Designing an antibody against a plant pectinesterase inhibitor domain

The target is a pectinesterase inhibitor domain-containing protein from rosids: MATTVLKNATDNLNYIEGLIKQTPDPQQERALADCAELYIPVVKYVLPQAIEALSRGHYGFAKYNIADVGKQADNCEKGFSGSSAKSPLTDRNKLVRNLSDIVVAIINVLVKG

The starting antibody Fv, with heavy (H:) and light (L:) chains each numbered sequentially, is: VH: QVQLVQSGAEVKKPGSSVKVSCKASGGSIIDISISWVRQAPGQGLEWMGWIIPYFDSTNYAQKFQGRVIITADESSNTAYMELNSLKSEDTAVYYCAKRGSPSGGGGSPESPDGFDIWGQGTMVTVSS VL: DIVLTQTPLSLPVSLGDQASISCRSSQSLLDSNGNNYLHWYLQKPGQSPKLLIYKASNRFSGVPDRFSGSGSGTDFTLKISRVEAEDLGVYFCSQTFDLKNITFGAGTKLELK

The two are predicted to dock like this:
């Protein structure tokens, strides 16, 4: 499940790259650039470290990092709230948030027994 | 905290090219956006372009389109700016600079957008 | 291109004076959520520029509270309540409203009279 979060976060980065090249709207371009800066550490460091931690049974560390992924997806989406144009990432951000929440819930069940 | 350290001063002839390096430390170059800004002696600041190294995606100011090439290399943790067909008016200090990162929290991401970290500058002199 | 016009170009002061520097934009830098994408930098002799104020009124980390920014849309002001020797240098405004074409004002030299 954590590798599914990583795949979707990576897909979102690739999608953001395409949109930045195409959008003429400065407010949209800014929000997309901000989202790239939020998702890059998630894909490069946060999720790989969480996946490593899960493989070693370090569930507290993994849970903290995966919850952070959900927060970054929310922060990306919130960056569009001041734009006159609709967020192009709403469904993609929701999916990353929801998958992150599912993984956190699974970890909570594993820890409690 | 990322630090940016640039290559040393260069003296070039008109018609030649220069390639200035900007090495990141304390962080990875692919995690940030890098701009190049120049300043002719006694003059103001002039933005040349930027790169998002993770995407290898660039934008150039219209004035430099066709003469400037901005690249980044993850393995050396270094960004580069190459300026071609040099003229005497290209004599300037060339800076690399990082765009401010979004700040986290319970709300929307907050980016300073300003250049929060600058390299020390590289003097390029173009003379015959 | 968004043109930024700074006034004055030279500002002679005595230590302890108040100082005020204006930056006027050829078009509005205000987005629909109330952010102004106008920033102020100080460049001391022989040094790189340093960020002072971002988004018109926010002091960057480590910047003394004697510096304040104000304004919105097209008209912006940087104020120094009590000039100290370390404040001498050239002040630049810059806009990032258009991330594909970032521009700077010509600069204002703050110098002892």
């Amino acid at each position: 499940m954590a590798t599914t979060v990583l795949k979707n976060a990576t897909d979102n980065l690739n999608y953001i790259e395409g949109l930045i090249k195409q959008t003429p709207d400065p407010q949209q371009e800014r929000a997309l650039a901000d989202c790239a800066e939020l998702y890059i550490p998630v894909v490069k460091y946060v999720l790989p470290q969480a996946i490593e931690a899960l493989s070693r049974g370090h569930y507290g560390f993994a849970k903290y990092n995966i919850a952070d992924v959900g927060k970054q997806a929310d922060n990306c989406e919130k960056g569009f709230s001041g734009s006159s144009a609709k967020s192009p990432l709403t469904d993609r951000n929701k999916l990353v948030r929801n998958l992150s929440d599912i993984v956190v819930a699974i970890i909570n069940v594993l820890v409690k027994g | 905290q990322v630090q940016l350290v640039q290559s040393g001063a260069e003296v070039k002839k008109p018609g030649s090219s220069v390639k200035v390096s900007c090495k990141a430390s304390g962080g990875s170059i692919i995690d940030i956006s890098i701009s190049w800004v120049r300043q002719a002696p006694g003059q103001g600041l002039e933005w040349m372009g930027w790169i998002i190294p993770y995407f290898d995606s660039t934008n150039y100011a219209q004035k430099f389109q066709g003469r400037v090439i901005i690249t980044a290399d993850e393995s050396s943790n270094t960004a580069y700016m190459e300026l071609n067909s040099l003229k005497s008016e290209d004599t300037a200090v060339y800076y690399c600079a990082k765009r401010g990162s979004p700040s986290g929290g319970g709300g929307s991401p907050e980016s300073p957008d300003g250049f929060d970290i600058w390299g020390q500058g590289t003097m390029v002199t173009v003379s015959s | 291109d968004i043109v930024l016009t700074q006034t004055p170009l030279s500002l002679p002061v005595s230590l302890g004076d108040q100082a005020s520097i204006s930056c006027r934009s050829s078009q509005s830098l205000l987005d629909s959520n109330g952010n102004n994408y106008l920033h102020w930098y100080l460049q001391k002799p022989g040094q790189s520029p340093k960020l002072l104020i971002y988004k018109a009124s926010n002091r960057f980390s480590g910047v003394p509270d004697r510096f304040s920014g104000s304004g919105s849309g097209t008209d912006f002001t940087l104020k120094i309540s009590r000039v100290e020797a370390e404040d001498l240098g050239v002040y630049f405004c810059s806009q990032t409203f258009d991330l594909k074409n970032i521009t700077f004002g010509a600069g204002t030299k703050l110098e002892l009279k």

All structures and binding outcomes here are computed predictions, untested by experiment.

How would F to L at position H:55, in CDR-H2, change engagement with the target? The phenylalanine rests against the target's L13, E17 and A36 (target residues carry no prefix). Predicted engagement is about the same, so the starting design remains the parent, the best design so far. Leucine loses A36 but keeps L13 and E17, which suggests that a sizeable aliphatic group can replace the ring.

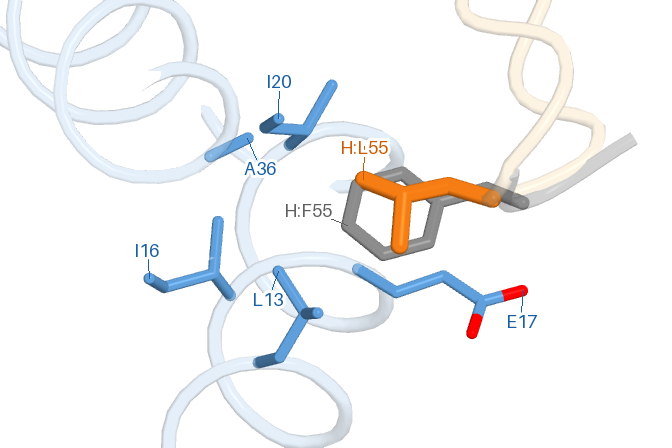
F to L at H:55 near L13, I16, E17, I20 and A36, with the old side chain gray, the new one orange and the target blue. These views use one predicted model apiece and draw its polar contacts as dashes; the text goes by what most predictions agree on, which may be fewer bonds.

Suppose S to K at H:101 were present, where the CDR-H3 serine only grazes E37. Would this be a poorer binder? No, it is predicted to be about as good, and the parent stays. Lysine merely brushes E37 and P41, forming no salt bridge despite the nearby acid.

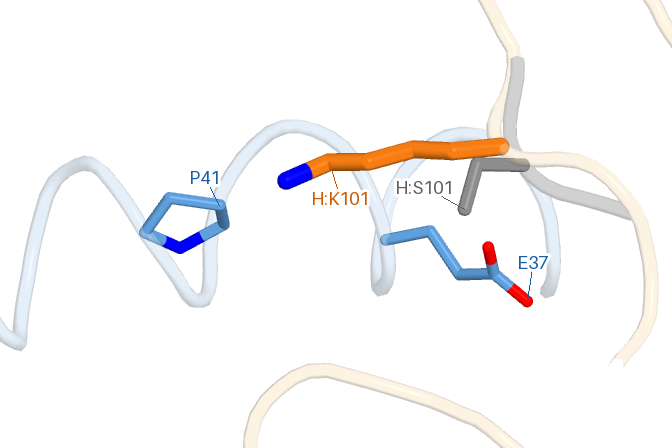
S to K at H:101, with E37 and P41.

Does the variant gain or lose affinity with D to S at L:31, a CDR-L1 aspartate that scarcely reaches Q27? It loses a great deal of predicted affinity and is dropped. The binder can no longer be placed reliably on the target, which that faint contact does not explain.

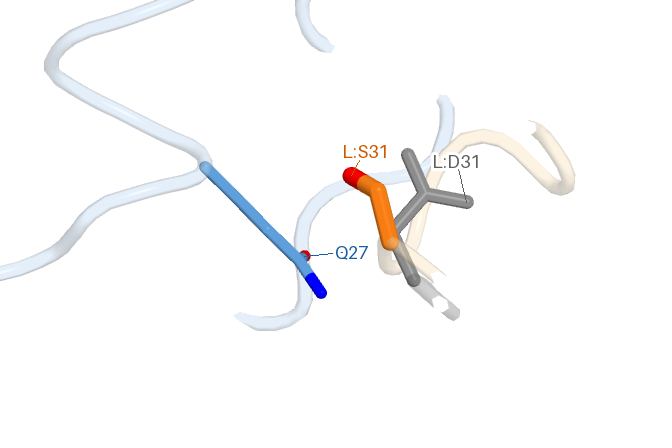
D to S at L:31 near Q27, with the variant overlaid on the parent's pose.

Is it true that S to I at H:33, where the CDR-H1 serine just skims E37, would leave binding unaffected? No, predicted binding rises sharply, and this variant becomes the parent. Isoleucine packs against E37, and H:D113 adds packing with R30. The larger side chain probably fills space beside the glutamate, whose carbon stem can accept a nonpolar neighbor.

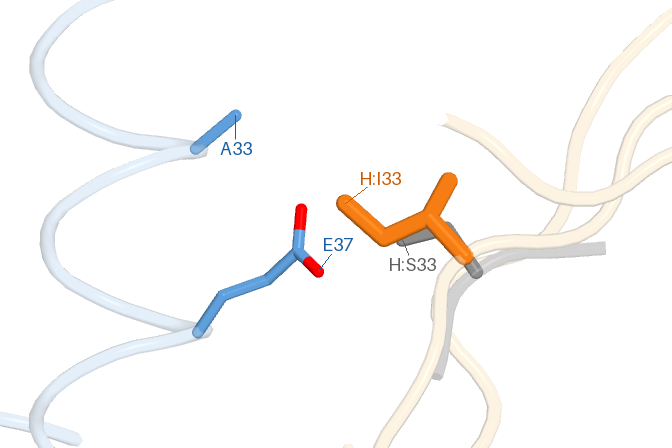
S to I at H:33, with A33 and E37.

How would I to N at H:33 together with Y to D at H:54 change engagement? The isoleucine lies against E37, and the CDR-H2 tyrosine covers L13 and I40. Predicted engagement weakens greatly, and the parent is kept. No dependable binding arrangement emerges. Both substitutions trade packing surface for small polar groups, a likely cost, though their effects cannot be separated.

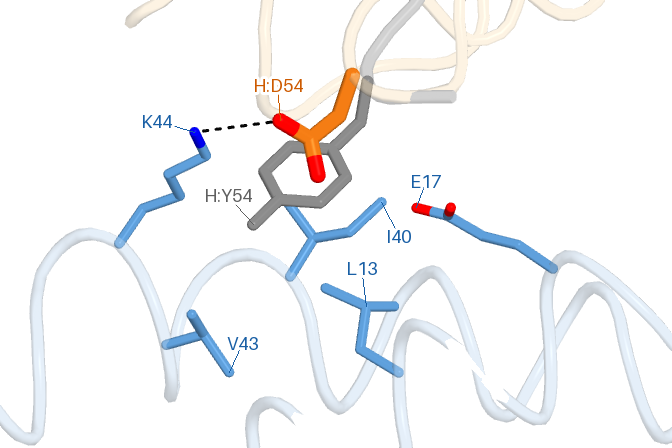
Y to D at H:54, with L13, E17, I40, V43 and K44.

Suppose I to L were made at H:52, a CDR-H2 residue in light contact with I20. Would the binder be poorer? No, the prediction is about level, and the parent stands. Leucine grazes A36 and I40 instead, while H:P109, H:D113 and L:N33 lose packing on N75, R30 and G82, respectively. Either hydrophobic isomer seems to fit.

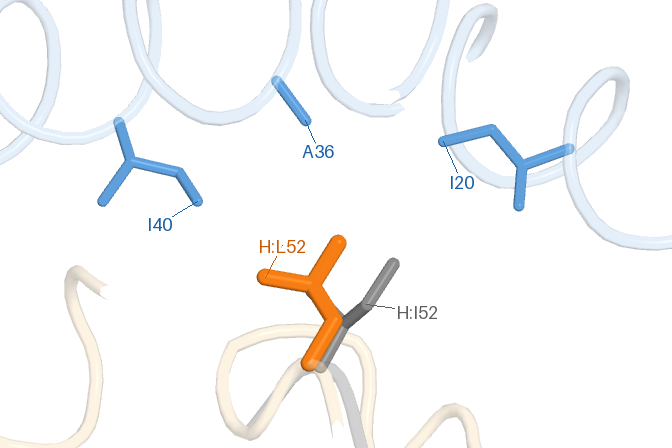
I to L at H:52, with I20, A36 and I40.

Is affinity gained or lost with N to H at H:59 plus D to S at L:98? The CDR-H2 asparagine is marginally in touch with E29, as is the CDR-L3 aspartate with R30. Predicted affinity is gained, and both substitutions enter the parent. Histidine makes no lasting contact, serine only brushes P26 and R30, and a few contacts elsewhere disappear, including the H:S28 hydrogen bond to K44. These contacts do not account for the gain, and neither substitution can be credited alone.

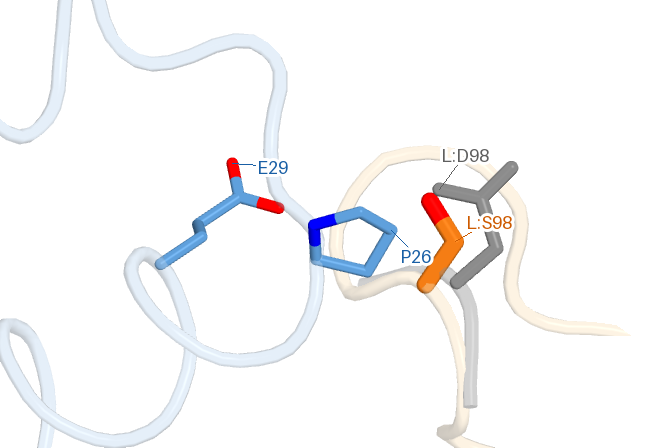
D to S at L:98, with P26 and E29.

Would binding be unaffected by P to N at H:102, where the CDR-H3 proline sits against D34, E37 and L38? No, predicted binding drops steeply, and the variant is discarded. Asparagine retains only a trace of contact with L38. Elsewhere, H:I52 loses I20, H:Y54 loses K44, and R30 exchanges its salt bridge to L:D31 for one to H:D113. Proline probably supplies both a snug surface and a rigid loop shape.

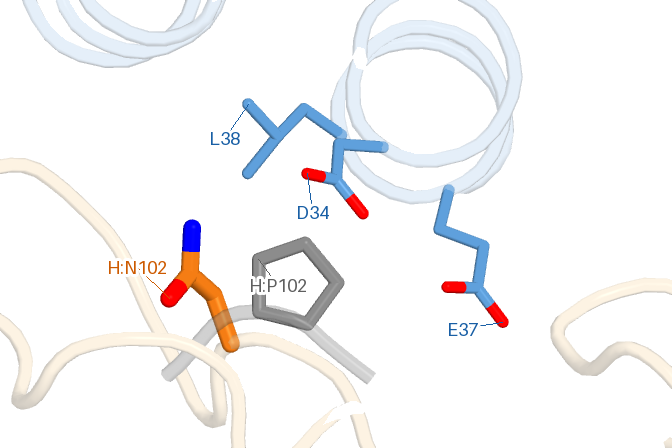
P to N at H:102, with D34, E37 and L38.

What would Y to I at H:54 with F to R at H:55 do to engagement? The tyrosine packs against L13, I40 and K44, and the phenylalanine against L13, E17 and A36. Modelled engagement is far weaker, so the parent stays. The complex has no well-defined arrangement. Losing both rings and bringing a charge to a largely hydrophobic patch may be responsible, even with E17 nearby.

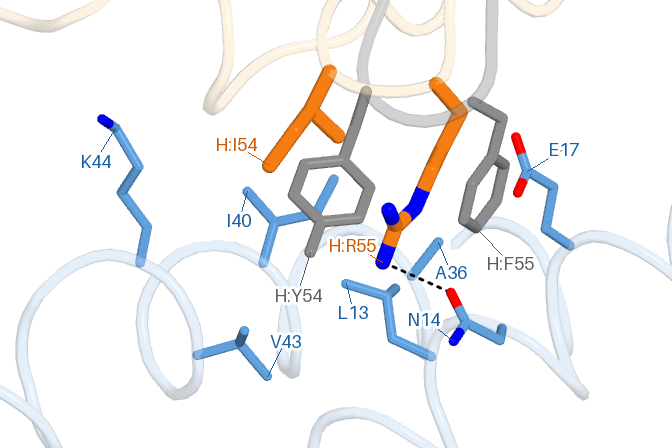
Y to I at H:54 and F to R at H:55, with L13, N14, E17, A36, I40, V43 and K44.

Suppose F to V at H:55 came with S to L at H:111. The ring contacts L13, E17 and A36, while the CDR-H3 serine hardly meets D34. Would this be a poorer binder? Yes, a much poorer one by prediction, and it is set aside. Its position on the target is uncertain. Valine may be too short where leucine sufficed, but added bulk at H:111 could equally be the cause.

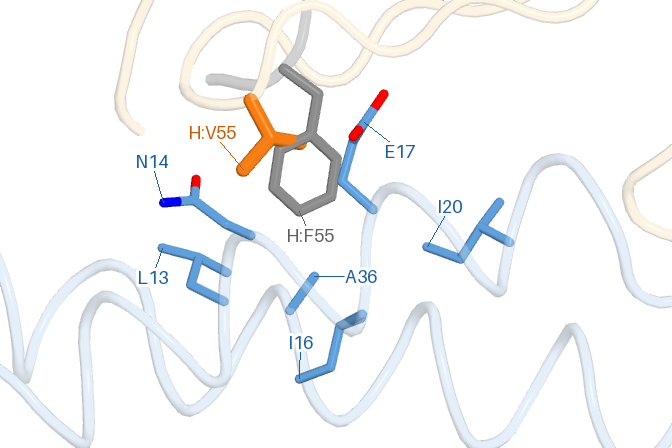
F to V at H:55, with L13, N14, I16, E17, I20 and A36.

Does affinity rise or fall with I to T at H:30 and S to T at H:57? The CDR-H1 isoleucine leans on K44, and the CDR-H2 serine lightly touches E17 and K21. Predicted affinity rises greatly, making this variant the parent. H:T30 hydrogen-bonds to K44, as H:S28 does once more, although framework residue H:E74 loses its salt bridge there. H:T57 packs against K21. A hydroxyl plausibly suits one lysine's charged tip and an extra methyl the other's stem, but the gain belongs to the pair.

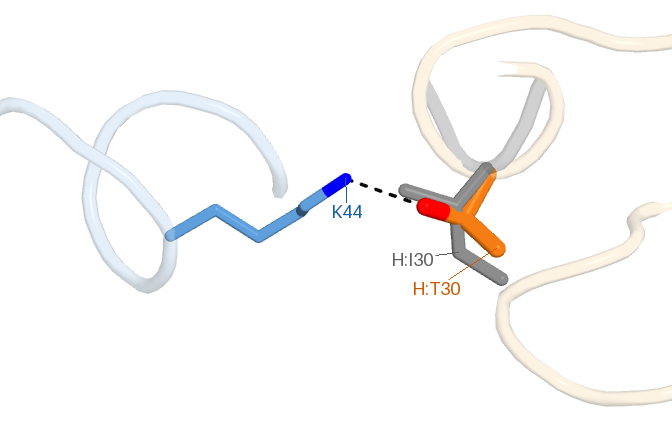
I to T at H:30, with K44.

Is it true that G to A at H:106 and L to I at L:99 would leave binding unaffected? The CDR-H3 glycine skirts D34, N75 and G79, and the CDR-L3 leucine rests on E29 and R30. Yes, predicted binding is essentially unaffected, and the parent is retained. Isoleucine keeps both partners, while alanine packs on D34 and C76 and makes backbone hydrogen bonds with N75 and G79. Extra contacts evidently need not improve a design.

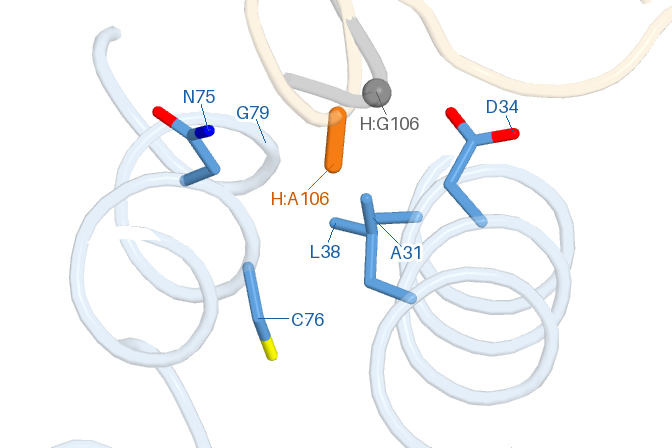
G to A at H:106, with A31, D34, L38, N75, C76 and G79.

How would P to S at H:102 with D to N at L:31 alter engagement? The proline packs against D34, E37 and L38, and the aspartate in this parent forms a salt bridge with R30. Predicted engagement weakens greatly, and neither substitution is kept. Serine holds no stable contact, and asparagine lies against Q27 without the salt bridge. R30 pairs with H:D113 but also has the like-charged H:R99 close by. Each position has already proved sensitive alone, so both may contribute.

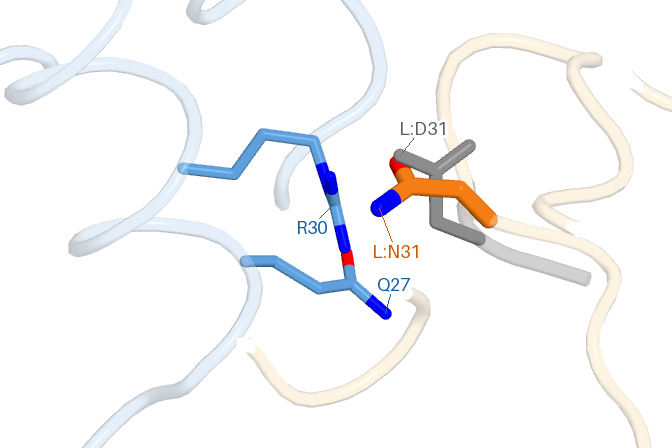
D to N at L:31, with Q27 and R30.

Suppose N to L at L:33 replaced a CDR-L1 residue that only skims Q27 and S81. Would the binder be poorer? No, it is expected to be about as good, and the parent stays. Leucine packs on G79 and S81, but these small residues probably offer little hydrophobic surface to bury.

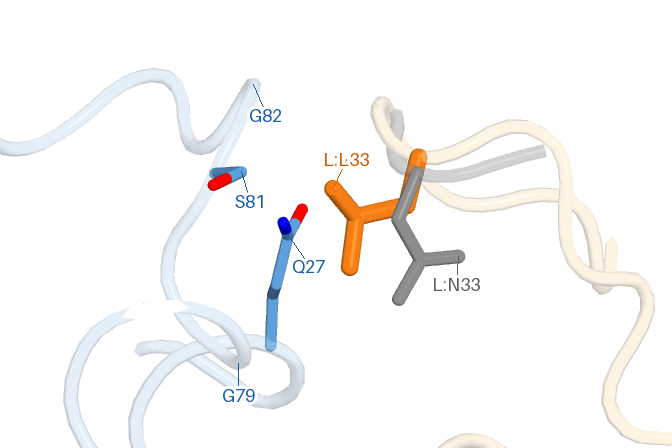
N to L at L:33, with Q27, G79, S81 and G82.

Is affinity gained or lost with S to R at H:101, where the serine now hydrogen-bonds to E37? Neither: predicted affinity is conserved, and the parent is unchanged. Arginine bonds to the backbone of E37, and H:D113 no longer lies close to the like-charged D34. As with lysine, no salt bridge forms, which may be why the charge adds nothing.

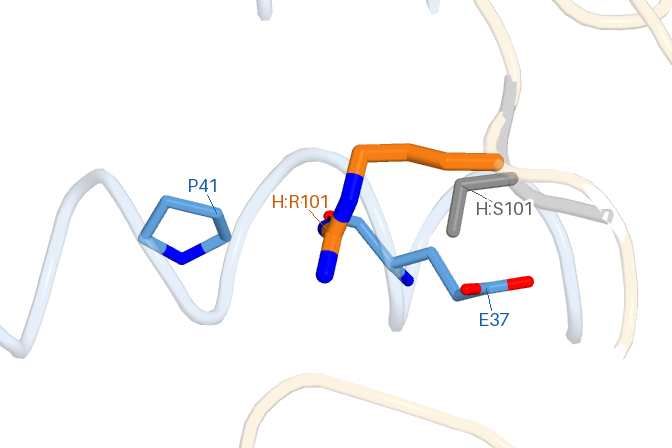
S to R at H:101, with E37 and P41.

The best design carries H:T30, H:I33, H:T57, H:H59 and L:S98, and has a confidently modelled interface and far better predicted binding than the start: VH: QVQLVQSGAEVKKPGSSVKVSCKASGGSITDIIISWVRQAPGQGLEWMGWIIPYFDTTHYAQKFQGRVIITADESSNTAYMELNSLKSEDTAVYYCAKRGSPSGGGGSPESPDGFDIWGQGTMVTVSS VL: DIVLTQTPLSLPVSLGDQASISCRSSQSLLDSNGNNYLHWYLQKPGQSPKLLIYKASNRFSGVPDRFSGSGSGTDFTLKISRVEAEDLGVYFCSQTFSLKNITFGAGTKLELK

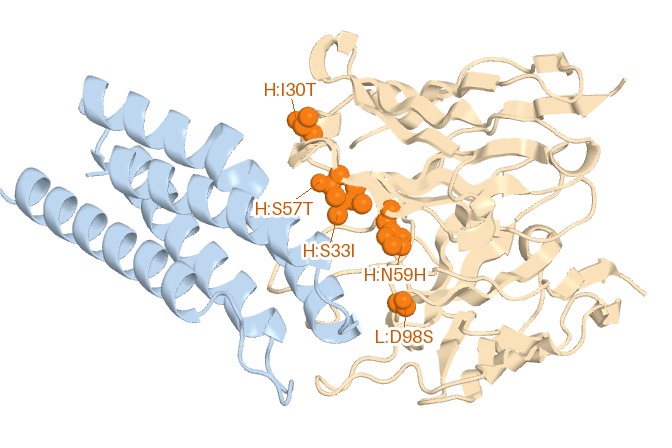
The final complex, with the target pale blue, the binder pale orange and side chains that differ from the start as orange spheres.

The predictions favor large hydrophobic side chains over the target's helical patch of L13, I16, I20, A36 and I40, supplied by H:Y54 and H:F55 with H:I52 alongside. Leucine is tolerated at H:52 or H:55. Around E37, they favor nonpolar packing from isoleucine at H:33 and proline at H:102, while H:R99 forms salt bridges with D34 and E37.

At K44 they favor the polar set of H:S28, H:T30 and H:D31, with H:T57 packing on K21. On the light chain they favor aspartate at L:31, paired with R30, while L:Y37, L:F97 and L:L99 pack around that arginine and L:K100 pairs with E29.

The predictions argue most clearly against replacing H:P102 or L:D31, and, on evidence from paired substitutions only, against small or charged residues at H:54 and H:55. A positive charge at H:101 or a leucine at L:33 brings no expected benefit.